Designing a minibinder against a Brevundimonas PD-(D/E)XK endonuclease-like domain-containing protein

Target sequence: MDSATLAAFLPQMTSLLTVARRQGVVANVWSISGLKRDEVRNASVLASLFDRRLSDDRAQTFLSAFLERLKGEDRQRLPTKEELATGYSVQTEARPLGALDDRVDLSIEGADFLLLIEVKIDAREGAEQLSRYEAVLRLKARALGKRSALVYLSPIPAKSPPPSAFYADWSDVRRAALSVVAQRPRPERSFQDLLLAQFAEHVRSF

Starting binder sequence: SRRERYRRDAAFMERASDIALLLLDLTADDRAELEELQKRQDALLRDENPDEDDVQEYAADFIAWLRRTLERAQ

Folding the sequences together gives this model.
Amino acid sequence: MDSATLAAFLPQMTSLLTVARRQGVVANVWSISGLKRDEVRNASVLASLFDRRLSDDRAQTFLSAFLERLKGEDRQRLPTKEELATGYSVQTEARPLGALDDRVDLSIEGADFLLLIEVKIDAREGAEQLSRYEAVLRLKARALGKRSALVYLSPIPAKSPPPSAFYADWSDVRRAALSVVAQRPRPERSFQDLLLAQFAEHVRSF
Amino acid sequence: SRRERYRRDAAFMERASDIALLLLDLTADDRAELEELQKRQDALLRDENPDEDDVQEYAADFIAWLRRTLERAQ
């Protein structure tokens, strides 16, 4: 990469950032709220941004964009856009038995699927724990007659993840959020689009 | 080092693409092309020893994309 060629874009980029500052983008609600790197609080925000009840059509579009960015095998286990459109619920759980670790889960359940997202910001989970978690998820989903998928969301991939687990990092979250926001021209963007864009910026350093 | 230079350039390109997504009102084709560029970038970053021709080709394609989107915004 020619660094001089990249530097030639700085004046235009700076001008664009000045416009963004004038539109209030600098006052990030997630930063002001003191979210920082708290896994429970960030997972709750992510859950809300995926939740159709709290964020109309943008939530489903965001969840779909996130799922498209997952790395993993057997993508047929993931819900389709049509299955998401039928309806789903989103729940956050600090594990009921979880005195021994800090794991935070997002459970996303539709008519035919159960998706579980393990959320990590500063810690890494071992392959053995992911395999046990996936096994429990599969049993639960089978009892409900549903497909299941486990997603490991972490800045760093697990070292020998079970082959059936999906992986995402926080850049995938950021990119999915921005891809949704960019679908609308700036004057047509909703308050939900602003929340997504600001969350994308908030998680940039994760 | 060569790897450190590559990572620094990747960080700049990530920031520039975020700014473009937020501020330039990209077309559907522009956004689809960016998604393909992002996949190529991720593959190069995972490669411990990426082919220099692939790195240079990616950089050229990203610069062309950025130039087009900035020009359209004027």

All structures and binding outcomes here are predictions from computed models of the interface, not measurements.

1. In binder helix 2, Q38 hydrogen-bonds to target R69 and lies against target R175. What does Q38->E do? Result: The modelled interface deteriorates, and the starting design stays. E38 forms salt bridges with both arginines, so the contacts do not explain the loss.

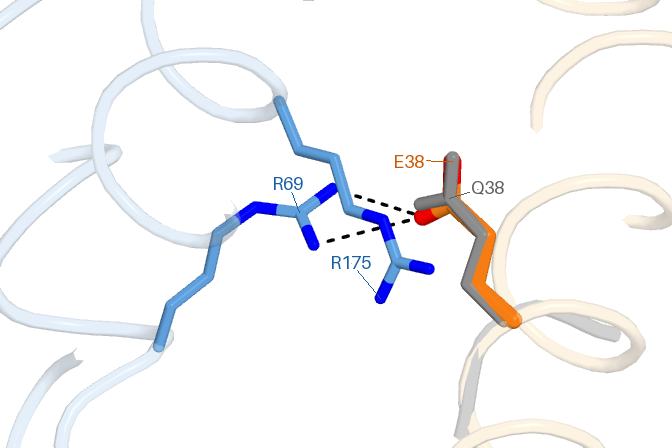
Q38->E beside target R69 and R175, with the old side chain gray, the new one orange and target residues blue. Only one of the repeated predictions is pictured each time, with dashes for its possible hydrogen bonds; some don't hold up in repeat predictions, and the text doesn't count them.

2. L22, in binder helix 1, touches target L178, and its backbone hydrogen-bonds to target R189. How does L22->M fare? Result: It is predicted to boost binding and is carried forward. M22 keeps both contacts. Elsewhere, binder D25 meets target P185, binder Q38 loses its hydrogen bond, and binder D42 no longer sits near the like-charged target D172. Flexible methionine may let the binder settle more comfortably.

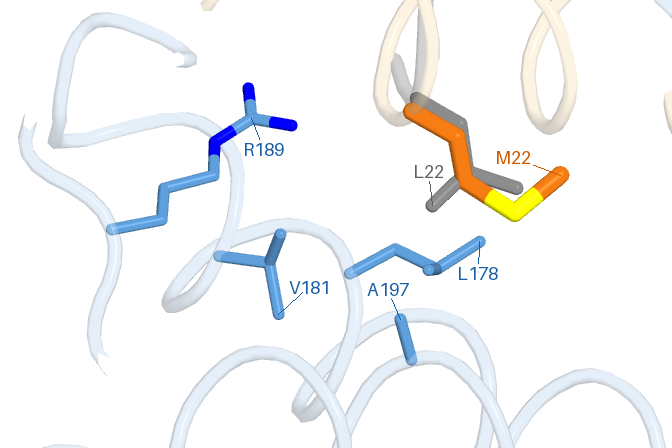
L22->M with target L178, V181, R189 and A197.

3. Binder L21 rests against target L178 and A182, with a backbone hydrogen bond to R189. What follows from L21->Q? Result: The modelled interface deteriorates sharply, with no reliable placement of the binder, so leucine stays. A polar amide probably suits this nonpolar patch poorly.

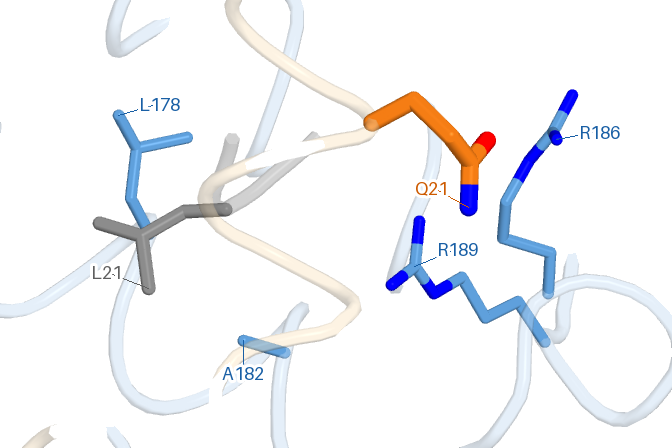
L21->Q overlaid on the earlier pose, with target L178, A182, R186 and R189.

4. A60, in binder helix 3, only grazes target M1. Does A60->S matter? Result: Predicted binding holds steady, and the edit is not kept. S60 makes no lasting target contact, suggesting that this position contributes little.

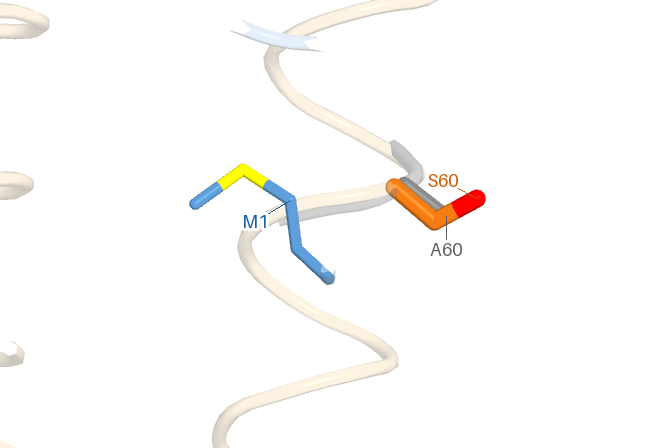
A60->S near target M1.

5. What if binder L21, on target L178 and A182, undergoes L21->M? Result: The modelled interface is essentially unchanged, and leucine stays. M21 preserves the packing and the backbone bond to target R189, probably because it is similarly sized and nonpolar.

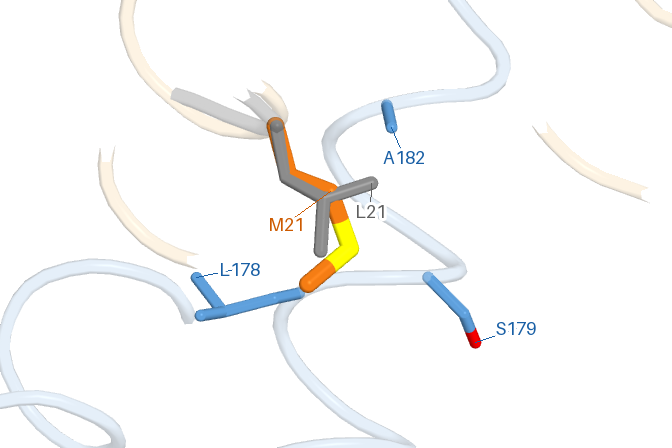
L21->M with target L178, S179 and A182.

6. R15, in binder helix 1, forms a salt bridge with target E201 and lies against target R204 despite their like charges. What is the effect of R15->Y? Result: It is predicted to diminish binding and is dropped. Y15 only brushes R204 and has no bridge to E201. That bridge seems to be worth more than the nearby repulsion costs.

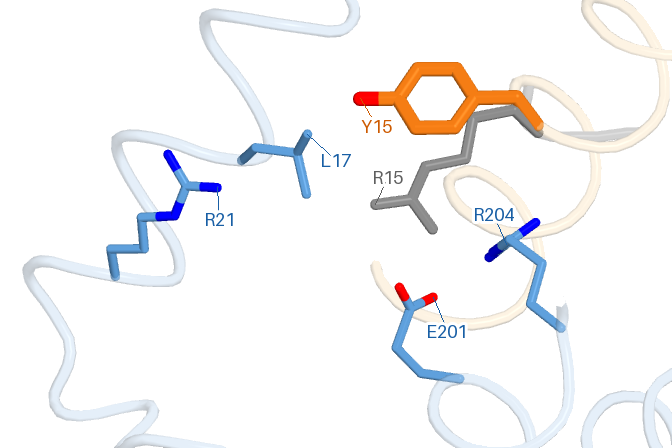
R15->Y with target L17, R21, E201 and R204.

7. How does L21->Y compare with the binder leucine that packs against target L178 and A182? Result: The modelled interface deteriorates, so leucine remains. Y21 keeps that packing, adds target S179 and hydrogen-bonds to target R69. However, binder L23 loses its backbone bond to target R186, and binder E35 its salt bridge to R69. The bulky ring may displace its neighbours.

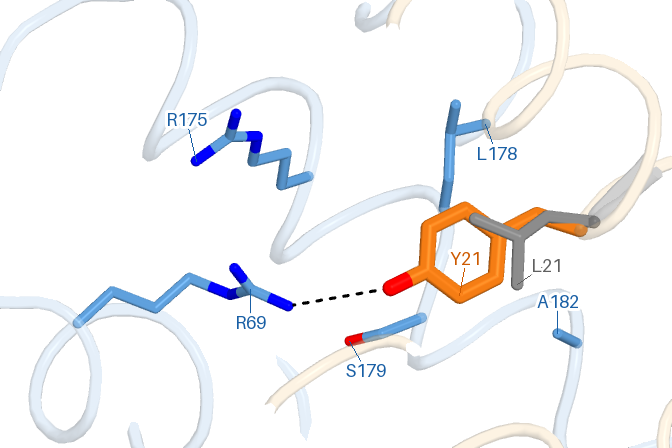
L21->Y with target R69, R175, L178, S179 and A182.

8. Binder loop residue D25 touches target P185 and hydrogen-bonds to the backbone of target R186, while binder Q38 lies against target R175. What comes of D25->E/Q38->M? Result: Predicted binding falls steeply, no dependable pose emerges, and the pair is discarded. The longer acid may spoil the loop's fit, or methionine may suit its charged surroundings poorly; the effects cannot be separated.

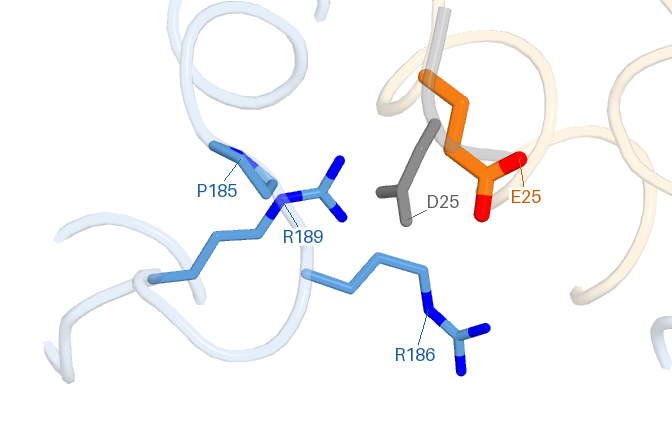
D25->E overlaid on the earlier pose, with target P185, R186 and R189.

9. F12, in binder helix 1, contacts target L6 and F9, and binder Q38 contacts target R175. What about F12->K/Q38->R? Result: The modelled interface improves, and both edits join L22->M in the best design so far. K12 still touches F9, while R38 lies against R175, close to the positive charges of that residue and target R174. Binder A16, L23 and I63 gain contacts with target F9, V19 and A8 respectively, as some other packing is lost. This rearrangement may outweigh the repulsion, but neither edit can be credited alone.

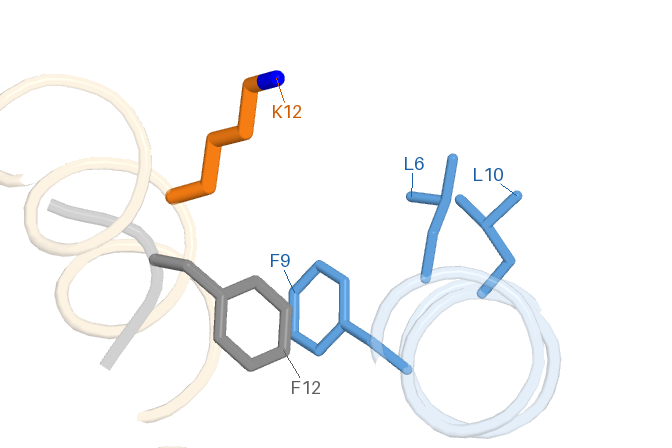
F12->K with target L6, F9 and L10.

10. In binder helix 3, L66 sits against target Q12 and L16. What happens with L66->K? Result: The edit is predicted to diminish binding greatly and is dropped. The binder's position becomes uncertain, plausibly because a charge is pushed into a largely nonpolar contact.

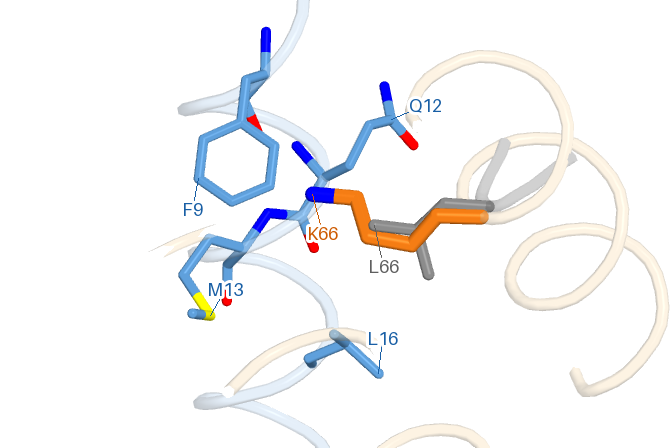
L66->K overlaid on the earlier pose, with target F9, Q12, M13 and L16.

11. D9, in binder helix 1, touches target M1 and hydrogen-bonds to its backbone. Does D9->N make a difference? Result: The modelled interface is about as good as before, and aspartate stays. N9 keeps the packing without the hydrogen bond, which suggests that this bond to the target's chain end matters little.

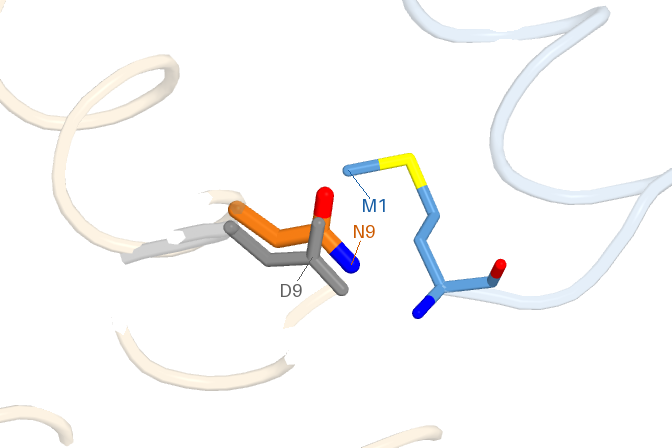
D9->N beside target M1.

12. The binder's last residue, Q74, makes only a glancing contact with target S15. How does Q74->S do? Result: No real change in binding is predicted, and the edit is left out. S74 has no persistent target contact, but there was probably little to lose.

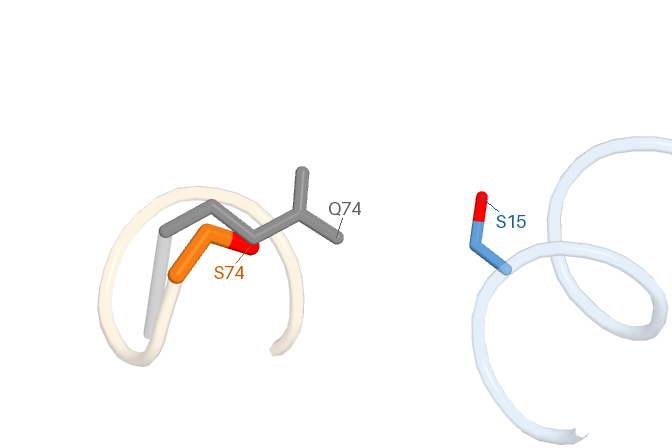
Q74->S near target S15.

13. Binder R15 bridges to target E201 and lies against target R204, while binder A20 skims target L16. What does R15->M/A20->K bring? Result: The modelled interface deteriorates severely, leaving no trustworthy pose, and neither edit is kept. Methionine cannot form the salt bridge, and lysine adds bulk and charge beside a nonpolar residue. Either or both could be responsible.

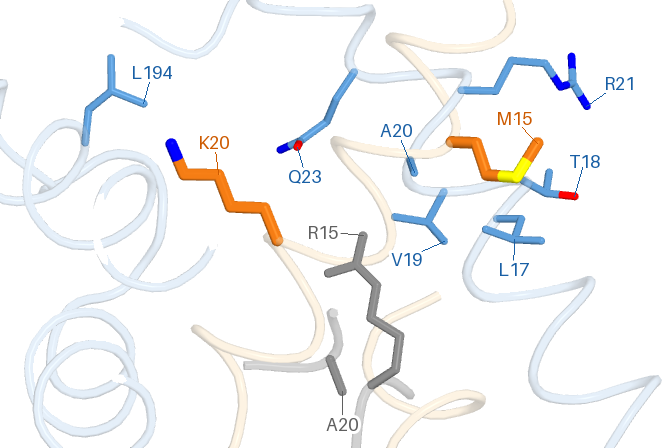
R15->M/A20->K overlaid on the earlier pose, with target residues including L17, V19, A20, R21 and L194.

14. At the end of binder helix 1, L23 touches target V19, A20 and Q23, and its backbone hydrogen-bonds to target R186. What is the outcome of L23->V? Result: The edit is predicted to boost binding and enters the best design so far. V23 retains those contacts and adds a backbone hydrogen bond to target Q23. Binder M22 moves from target L178 to target V25 and L194. The shorter side chain may let this end of the helix nestle closer.

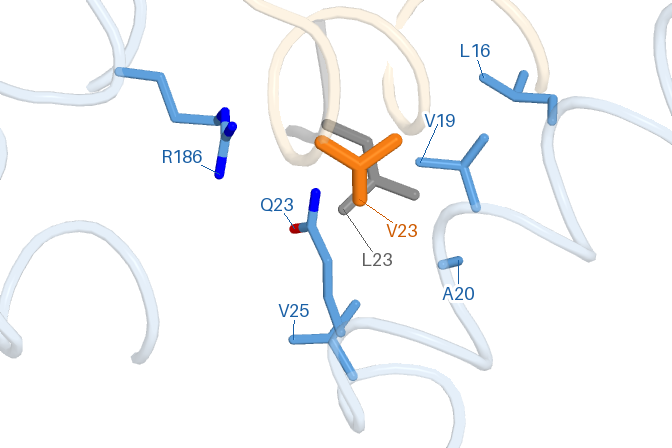
L23->V with target L16, V19, A20, Q23, V25 and R186.

15. Binder A60 now has no consistent contact with the target. What does A60->S do in this setting? Result: The modelled interface neither gains nor loses appreciably, and alanine stays. S60 also remains clear of the target, which probably explains the indifference.

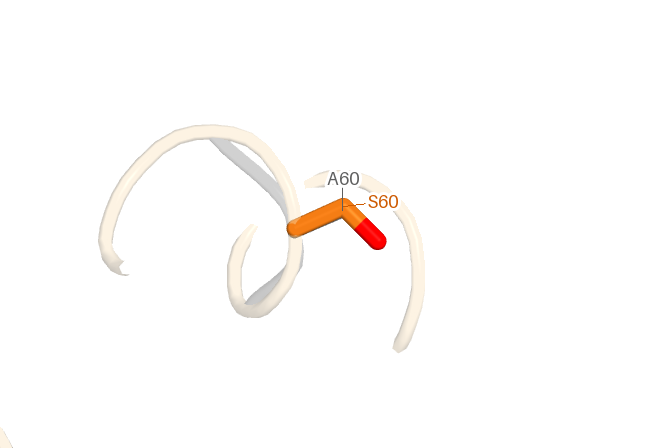
A60->S, with no target residue near enough to be drawn.

16. Binder loop residue L24 leans on target L16, and R67, in binder helix 3, on target Q12. How does L24->N/R67->Q fare? Result: The pair is predicted to diminish binding and is set aside. Q67 still meets Q12, but N24 only grazes target L16, R186 and R189. Binder M22 slips from target L194 back to L178. Losing the leucine's nonpolar contact is a plausible cause, though the edits are not tested apart.

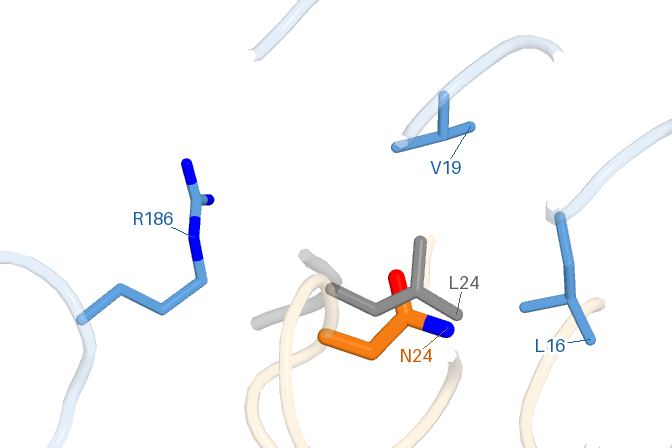
L24->N with target L16, V19 and R186.

17. Binder R15 contacts target M13, E201 and R204, with a salt bridge to E201, and binder A16 touches target F9. What follows from R15->H/A16->W? Result: The modelled interface deteriorates markedly, and both edits are dropped. H15 has a hydrogen bond to E201 in place of the bridge. W16 spreads over target L6, F9 and M13, while binder K12 and M13 lose their contacts with F9. The missing bridge, crowding by tryptophan, or both may be to blame.

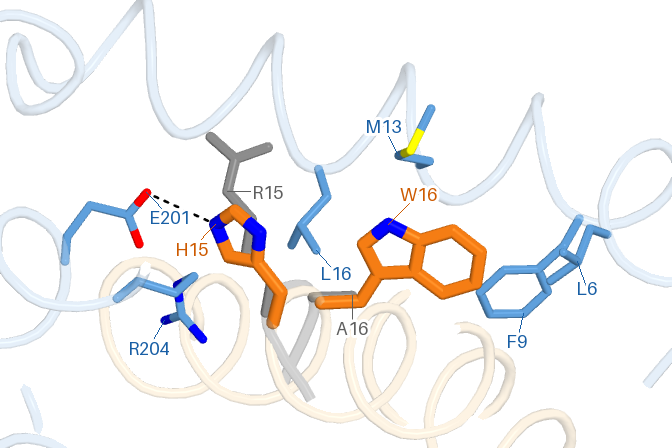
R15->H/A16->W with target L6, F9, M13, L16, E201 and R204.

The best design overall is design 14, carrying F12->K/L22->M/L23->V/Q38->R. Its interface is modelled with confidence, and it is predicted to bind far better than the starting design.

Final binder sequence: SRRERYRRDAAKMERASDIALMVLDLTADDRAELEELRKRQDALLRDENPDEDDVQEYAADFIAWLRRTLERAQ

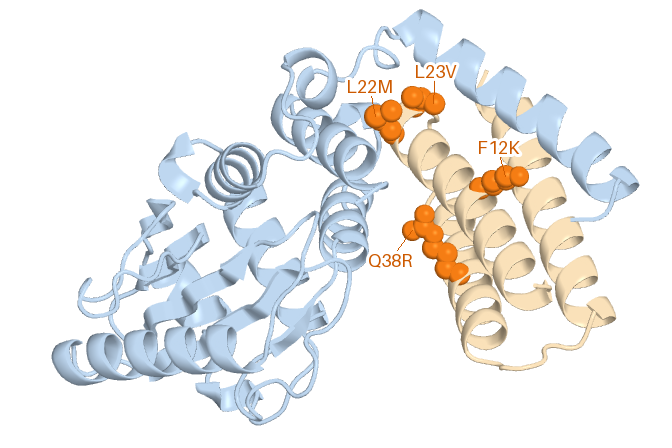
The final complex, with the target pale blue, the binder pale orange and the side chains that differ from the start as orange spheres.

The predictions favor a binder whose helix 1 and following loop present nonpolar side chains of moderate size. Binder position 21 takes leucine or methionine by target L178 and A182. Position 22 prefers methionine to leucine, finally reaching target V25, L194 and A197. Position 23 prefers valine to leucine against target V19, A20 and Q23. Leucine at 66 is favored over lysine beside target Q12, and leucine at 24 probably helps on target L16.

Around this packing, the predictions favor arginine at binder position 15, paired with target E201. The final model also pairs binder E14, D18, D25 and D42 with target arginines among R174, R175, R186 and R204, although none of these acids is tested alone. Binder K12 and R38 are supported only as a pair, while positions 9, 60 and 74 tolerate the mild edits tried.

The edits to avoid are glutamine or tyrosine at binder position 21, lysine at 66, replacement of R15, and glutamate at 38 despite its added salt bridges. Large side chains at 16 or 20 and glutamate at 25 also deserve caution, though each appears only alongside another edit.